# Variants of a minibinder against a peptidase M15A domain protein

The target is Peptidase M15A C-terminal domain-containing protein.

Target sequence: MNAELMKFIGWLLRNNVRFAVTSALRSISENEACGGSNNSQHLTGDAVDLKPLDSSVDGFILKIKNSGFVFDQLIKYRTFVHISFARDRKSRQMELDFTDRK

Starting binder: GKSIDEIVDEAIPKNLNEIFNNFGVSKELVKEPLKTFRAAVIRFFKQWNRKAAKDPKAPPPSEEEIKEGTKDMLEAFVETIAKENQ

Predicted starting complex, target first:
């Protein structure tokens, strides 16, 4: 798993942010079943999907944006967030809203 | 084989108290926060492991992933405590 991603998880845990891990490392077949691209960062261990347990998704996203971690992608879904970090390149700080997807 | 608890405990450095002492943070101040953090790290890897058990195509955390992930998570823990006490 990506070191910056794991540091981010550690930050969440230190700050008593409660979440469930809905997806971490994916196989190619799991990624295809979820509608992920062939270049999905879940395939390389650079992404995680987290469901906040004690806040709204919007509240969780605000906390992430205020954390100081330079994410690559931060993608909002109805009940969870996808967050990723780049390897060997600058993270893009992209924010996407996929609440119209399942 | 080693349990997730044992792997996490082995990954936590023995000189951790020295690291906190260098920030002026006493052993007593970090004792309970560290205990809570350790439990949360173990819970994270157990959740990943349980999810993988429900999907035979999803990889579970390896021993190396637990070790290195714990070290990375702990780095963030140390940095956060250091900032709180500046």
């Amino acid at each position: 798993m990506n070191a910056e991603l794991m540091k981010f998880i550690g930050w969440l845990l230190r700050n008593n942010v409660r979440f469930a891990v809905t997806s971490a490392l994916r196989s190619i077949s799991e990624n295809e079943a979820c509608g992920g691209s062939n270049n999905s960062q879940h395939l390389t261990g650079d992404a995680v999907d987290l469901k906040p347990l004690d806040s709204s998704v919007d509240g969780f996203i605000l906390k992430i944006k205020n954390s100081g971690f330079v994410f690559d992608q931060l993608i909002k879904y109805r009940t969870f967030v996808h967050i990723s970090f780049a390897r060997d390149r600058k993270s893009r700080q992209m924010e996407l809203d996929f609440t119209d997807r399942k | 084989g080693k349990s997730i608890d044992e792997i996490v405990d082995e990954a936590i450095p023995k000189n951790l108290n020295e690291i906190f002492n260098n920030f002026g943070v006493s052993k007593e101040l970090v004792k309970e926060p560290l205990k809570t953090f350790r439990a949360a790290v173990i819970r994270f890897f157990k959740q990943w492991n349980r999810k993988a058990a429900k999907d035979p195509k999803a990889p579970p955390p390896s021993e190396e992933e637990i070790k290195e992930g714990t070290k990375d998570m702990l780095e963030a823990f140390v940095e956060t405590i250091a900032k709180e006490n500046q």

Every structure and binding effect described here is a computational prediction, not a measurement.

1. Is Gly69→Leu, at a spot on binder helix 3 that just grazes target Met6, likely to hurt the interaction? Yes, it is predicted to hurt badly. No reliable binding arrangement emerges, perhaps because leucine needs room that this position lacks. The starting binder remains the working design.

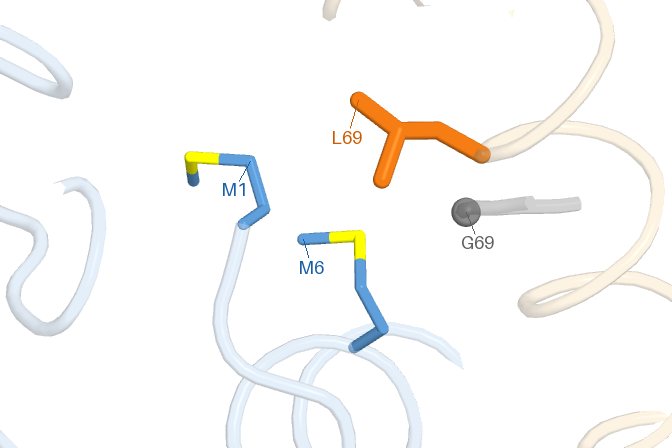
Gly69→Leu beside target Met1 and Met6, with the old residue gray, the new one orange and the target's residues blue. Only one of the repeated predictions is pictured each time, with dashes for its possible hydrogen bonds; the text follows the consensus of the predictions, so the two can differ.

2. Binder Ala76, on helix 3, rests against target Lys7, Gly10 and Trp11. Which is predicted to bind more tightly, the Ala76→Asp mutant or the working design? The working design. Aspartate keeps only the Trp11 contact, and binder Ile81 leaves target Arg14. A charged group probably fits poorly where a methyl lies close against the target's helix.

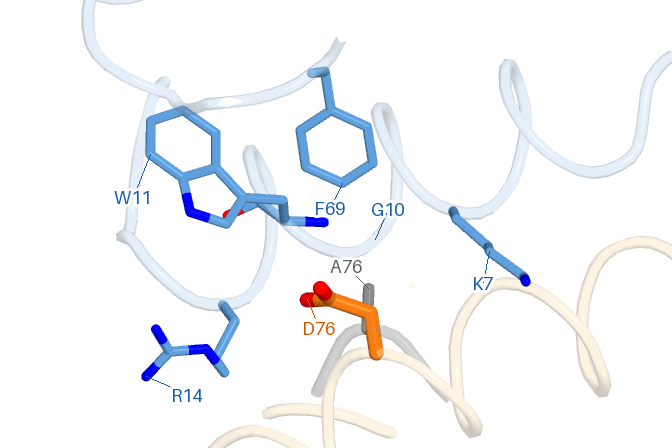
Ala76→Asp with target Lys7, Gly10, Trp11 and Arg14.

3. Binder Phe44, on helix 2, nestles among target Met6, Ile9, Phe19 and Val21. Does Phe44→Asn favor binding or disfavor it? The prediction strongly disfavors it. The mutant finds no convincing placement, presumably because a small polar amide cannot fill this hydrophobic patch as the ring does.

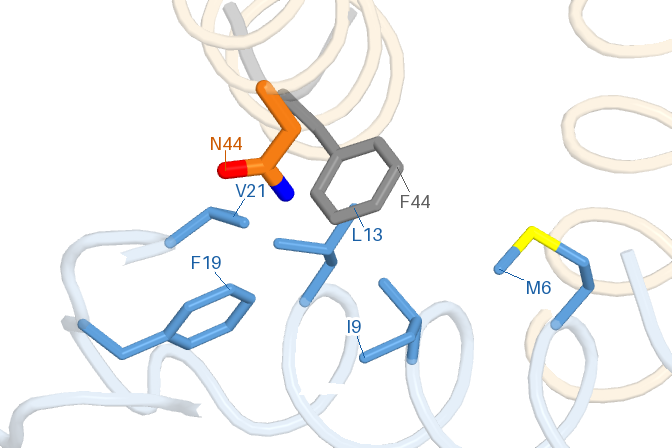
Phe44→Asn laid onto the earlier pose, with target Met6, Ile9, Leu13, Phe19 and Val21.

4. Binder Glu84, on helix 3, forms a salt bridge with target Arg14. Does Glu84→Tyr give better affinity than the working design has? No, computed affinity is poorer. Tyrosine makes no lasting contact, and binder Ile81 also loses Arg14. The charge pair may help hold the arginine where neighboring side chains can reach it.

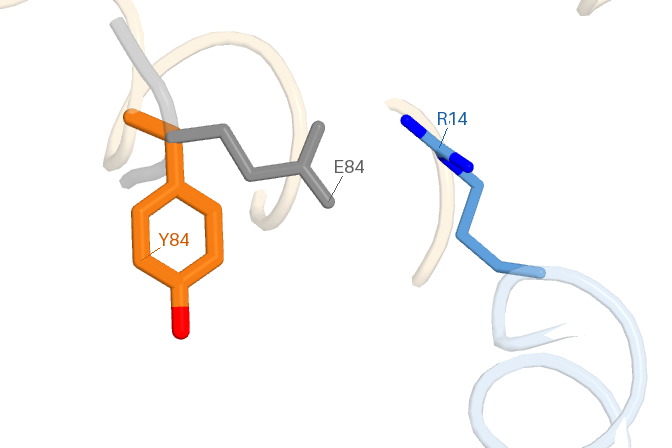
Glu84→Tyr with target Arg14.

5. Binder Gln47, on helix 2, hydrogen-bonds to the backbone of target Val21. What would Gln47→Tyr be expected to do to binding? Weaken it greatly. The modelled complex has no dependable arrangement, which suggests that a bulky ring is hard to accommodate beside this target strand.

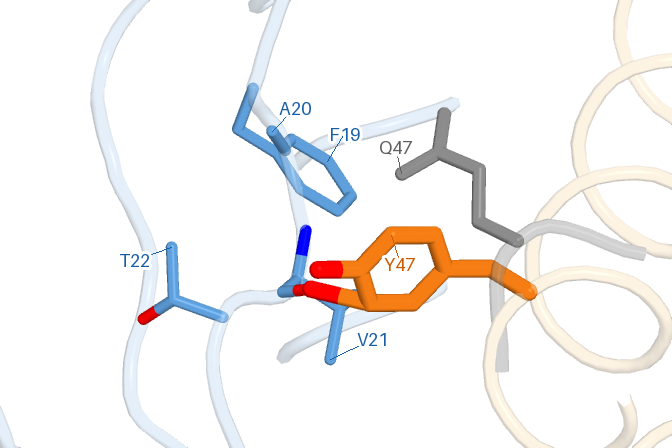
Gln47→Tyr with target Phe19, Ala20, Val21 and Thr22.

6. Is Gly69→Trp likely to harm binding, given that this binder glycine hardly reaches target Met6? Yes, the predicted harm is severe. As with leucine, the binder cannot be placed with confidence. Glycine's value here may lie in taking up so little space.

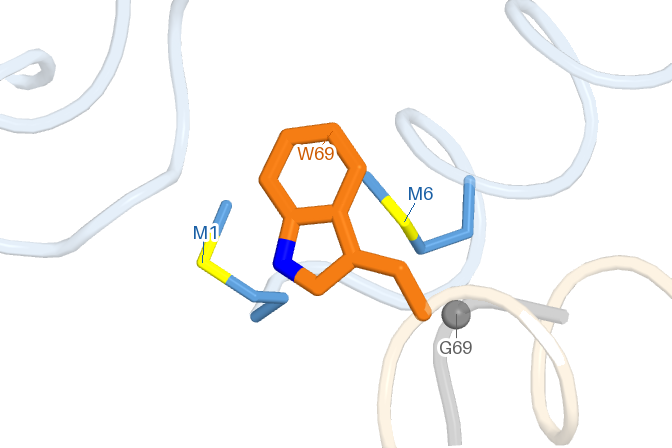
Gly69→Trp with target Met1 and Met6.

7. Binder Lys51, on helix 2, lies against target Thr22 and hydrogen-bonds to its backbone. Which is modelled to bind more tightly, the Lys51→Val mutant or the working design? The mutant, by a wide margin, and it becomes the working design. Valine meets target Ser23 and Ala24, while binder Gln47 settles against target Ala20 and Val21. In the binder's loop, Asp55 moves away from the like charge of target Glu30, though Lys57 and Pro59 lose target Ser27 and Leu25, respectively. A compact nonpolar side chain may seat the helix better against the strand, and reduced repulsion may also help.

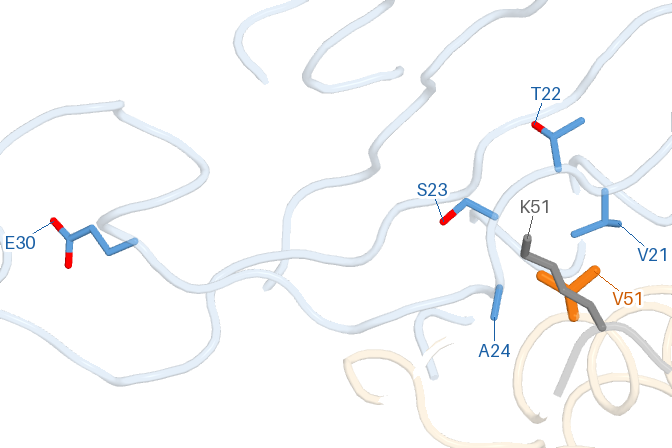
Lys51→Val with target Val21, Thr22, Ser23, Ala24 and Glu30.

8. On binder helix 2, Phe37 covers target Gly10, Leu13 and Arg14, while Val51 meets target Ser23 and Ala24. Do Phe37→Asn and Val51→Ile together favor binding or disfavor it? They are predicted to disfavor it heavily. Asparagine only brushes Leu13 and Arg14, isoleucine lies along target Val21, Thr22 and Ser23, and binder Phe44 loses target Phe19. Lost aromatic packing is a plausible cause, but the two changes cannot be judged separately.

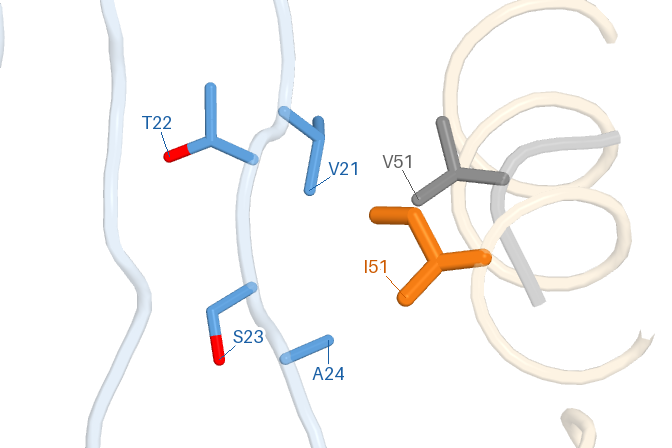
Val51→Ile with target Val21, Thr22, Ser23 and Ala24.

9. Binder Gln47 touches target Ala20 and Val21 and bonds to the latter's backbone, while binder Glu65, on helix 3, touches target Met1. Do Gln47→Ala and Glu65→Phe improve affinity? No, predicted affinity is about equal, and neither is kept. Alanine retains Val21 without the hydrogen bond, and phenylalanine reaches target Met1 and Met6. Binder Asp55 gains hydrogen bonds to target Ser27, while binder Phe37 and Trp48 lose some packing. Gains and losses may cancel.

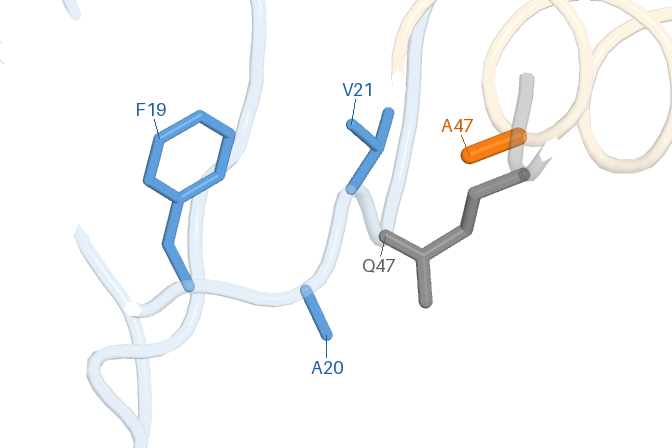
Gln47→Ala with target Phe19, Ala20 and Val21.

10. What should we expect from Gln47→Lys, which replaces the binder glutamine lying along target Ala20 and Val21? Probably weaker binding, though the prediction is uncertain. Lysine holds no steady contact, so it seems to give up both the packing and the backbone hydrogen bond with nothing in return.

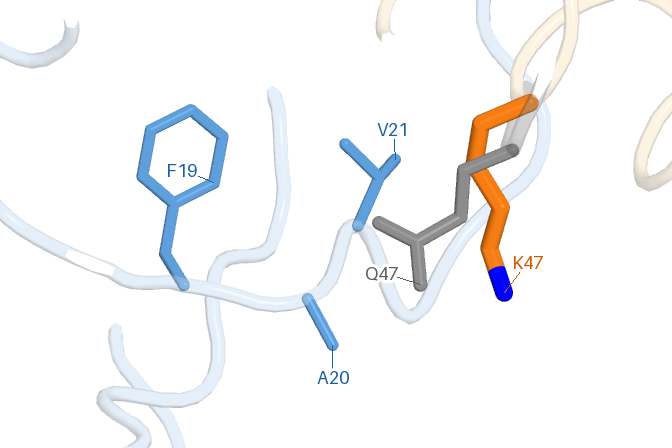
Gln47→Lys with target Phe19, Ala20 and Val21.

11. Is Glu65→Ser, which shortens a binder side chain resting on target Met1, likely to hurt the interaction? No, predicted binding stays about the same, and the working design is unchanged. Serine scarcely reaches Met1, and binder Phe37 and Gln47 shed some packing. Glutamate's contact here appears to matter little.

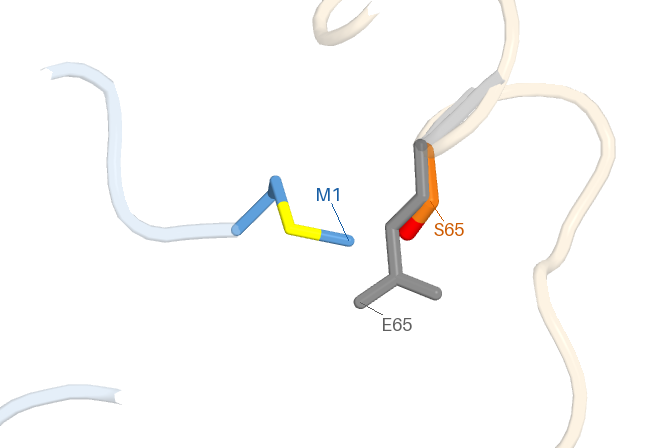
Glu65→Ser with target Met1.

12. Binder Phe37 lies over target Gly10, Leu13 and Arg14, and binder Gly69 skims target Met6. Which is predicted to bind more tightly, the mutant with Phe37→Arg and Gly69→Tyr or the working design? The working design, by far. The mutant has no trustworthy docked position. Crowding at binder position 69 would match the leucine and tryptophan results, although placing arginine near target Arg14 could also be costly.

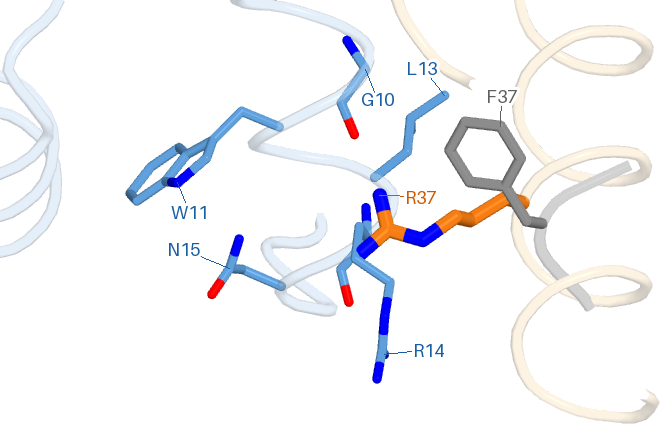
Phe37→Arg laid onto the earlier pose, with target Gly10, Trp11, Leu13, Arg14 and Asn15.

13. On binder helix 3, Glu65 touches target Met1 and Phe77 leans on target Arg14. Do Glu65→Trp and Phe77→Asp favor binding or disfavor it? Together they sharply disfavor it in the model. Tryptophan reaches target Met1 and Leu25, and aspartate forms a salt bridge with Arg14, but binder Ala76 loses target Lys7 and Gly10. Since position 65 tolerates other changes, losing the Phe77 ring is the likelier cause, though it is not tested alone.

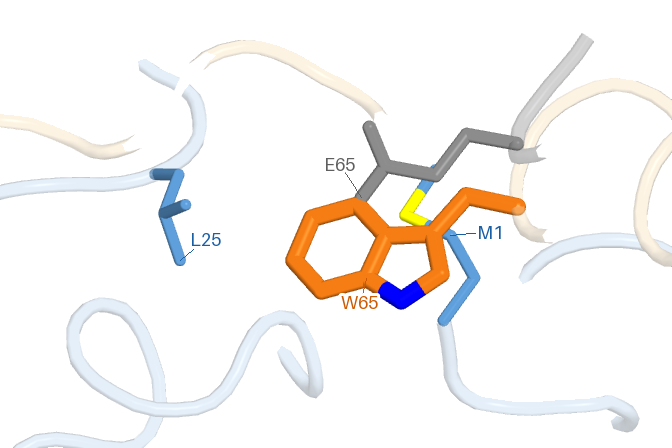
Glu65→Trp with target Met1 and Leu25.

14. Binder Met73, on helix 3, fits against target Met6, Ile9 and Gly10. Does Met73→Glu give better affinity? No, computed affinity is far poorer. The binder adopts a different pose, in which glutamate has no stable partner on the target. The cost of burying a charge in this nonpolar patch probably drives the shift.

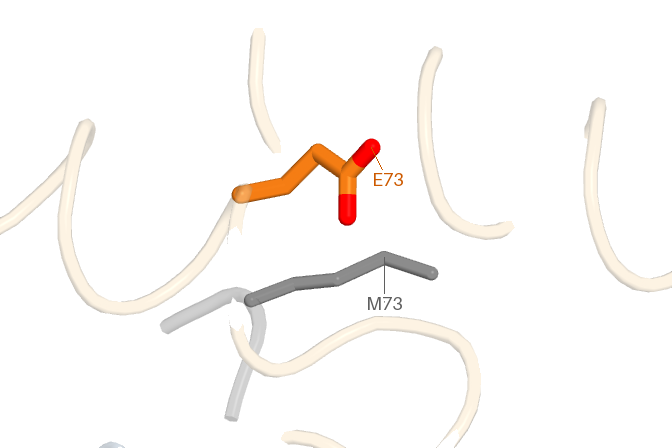
Met73→Glu, with the earlier binder laid onto the mutant's pose and no target residue near enough to draw.

15. Binder Asp72, on helix 3, sits against target Ala3 and Met6. What is Asp72→Val expected to do to binding strength? Weaken it. Valine touches target Met6 and Lys7. Elsewhere, binder Phe77 and Thr80 gain target Leu13 and Trp11, respectively, while binder Phe37 loses target Gly10 and Arg14. These mixed shifts do not clearly explain the result.

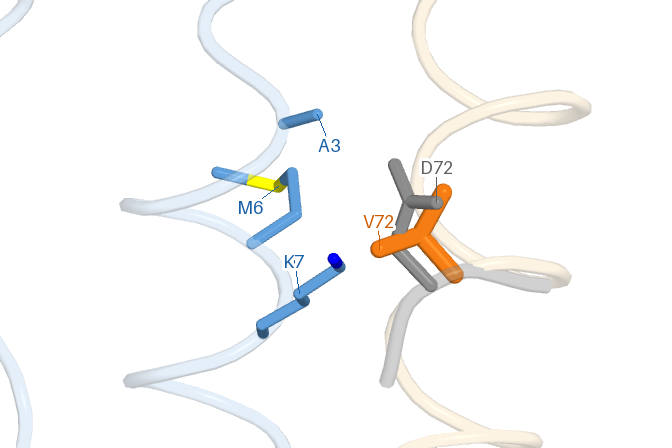
Asp72→Val with target Ala3, Met6 and Lys7.

16. Binder Val41, on helix 2, is just within reach of target Leu13, and binder Asp72 contacts target Ala3 and Met6. Are Val41→Trp and Asp72→Glu likely to hurt the interaction? Yes, a large loss is predicted, and no credible complex forms. Tryptophan may crowd the interface, but the longer acid could share the blame.

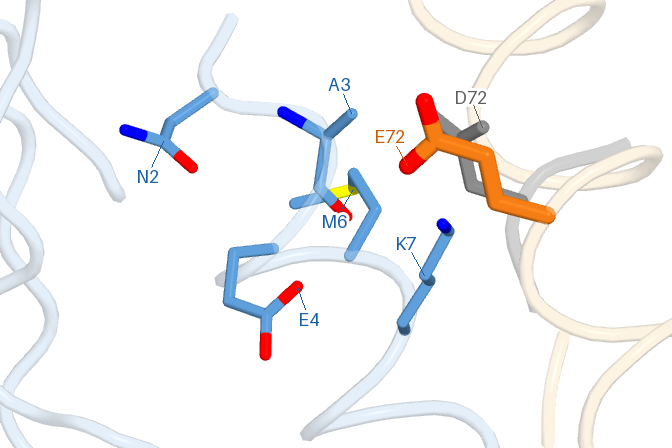
Asp72→Glu laid onto the earlier pose, with target Asn2, Ala3, Glu4, Met6 and Lys7.

17. Binder Ala40, on helix 2, touches target Leu13, while Pro61, in the binder's loop, has no regular target contact. Which is computed to bind more tightly, the mutant with Ala40→Gly and Pro61→Ala or the working design? The mutant, which becomes the working design. Glycine only grazes Leu13, and alanine hardly meets target Met1. However, binder Phe45 gains target Met1 and Met6, and binder Trp48 gains target Val48, as binder Phe37 and Gln47 lose some packing. The pair may let helix 2 settle differently, but neither change can be credited alone.

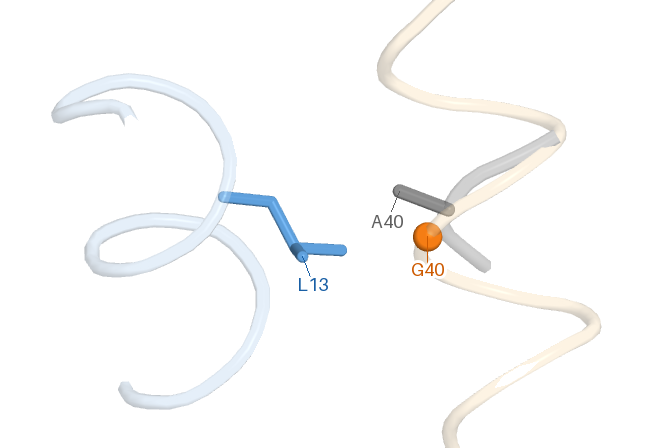
Ala40→Gly with target Leu13.

18. Binder Gln47 touches target Val21 and bonds to its backbone, and binder Asp72 meets target Ala3 and Met6. Do Gln47→Thr and Asp72→Ile favor binding or disfavor it? They greatly disfavor it in the prediction. Threonine touches Val21 without the hydrogen bond, isoleucine adds target Lys7, and binder Phe44 loses target Phe19. Either change could contribute, as both positions have fared poorly with some other side chains.

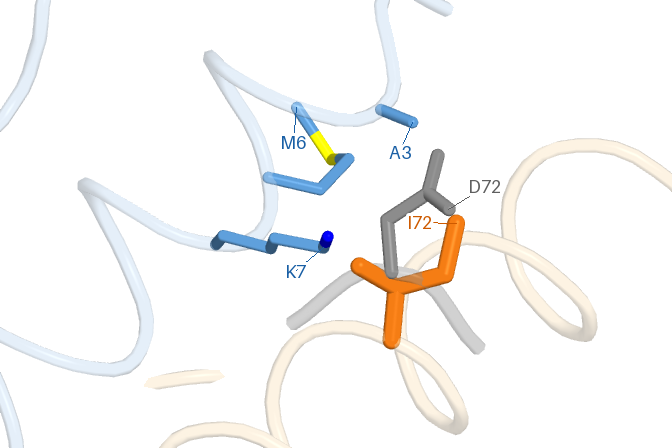
Asp72→Ile with target Ala3, Met6 and Lys7.

The best design overall carries Ala40→Gly, Lys51→Val and Pro61→Ala. It is predicted to bind far better than the start, with a confidently modelled interface.

Its sequence: GKSIDEIVDEAIPKNLNEIFNNFGVSKELVKEPLKTFRAGVIRFFKQWNRVAAKDPKAPPASEEEIKEGTKDMLEAFVETIAKENQ

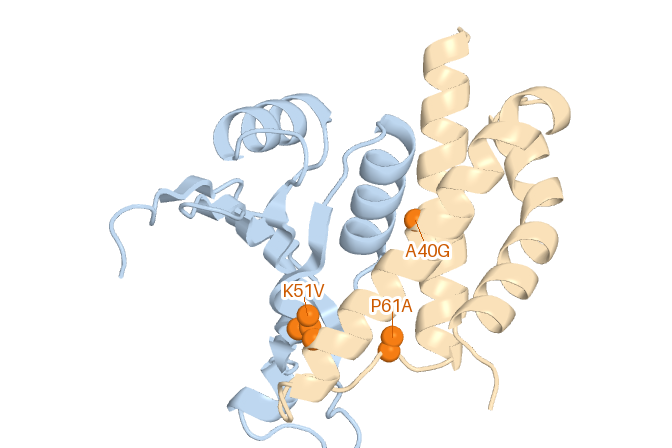
The final complex, with the target pale blue, the binder pale orange and the side chains that differ from the start as orange spheres.

What does this target want from a binder? The predictions favor a hydrophobic center, with binder Phe44 and Met73 covering the patch around target Met6 and Ile9, and binder Phe45 and Trp48 extending it toward target Met1. Around target Arg14, they favor packing from binder Phe77, Thr80 and Ile81 together with a salt bridge from Glu84. Binder Phe37, on target Leu13, also seems worth keeping, though it is only ever changed in pairs.

Along the target strand from Val21 to Ala24, the predictions prefer compact valine to lysine at binder position 51. Binder Gln47 supplies a backbone hydrogen bond there, although alanine is tolerated alongside Phe65. Elsewhere on the binder, they favor small residues at Gly69 and Ala76, aspartate at 72, and Gly40 paired with Ala61, while position 65 looks permissive. They argue against bulk at 69, tyrosine at 47 or 84, a small polar residue at 44, and negative charge at 73 or 76.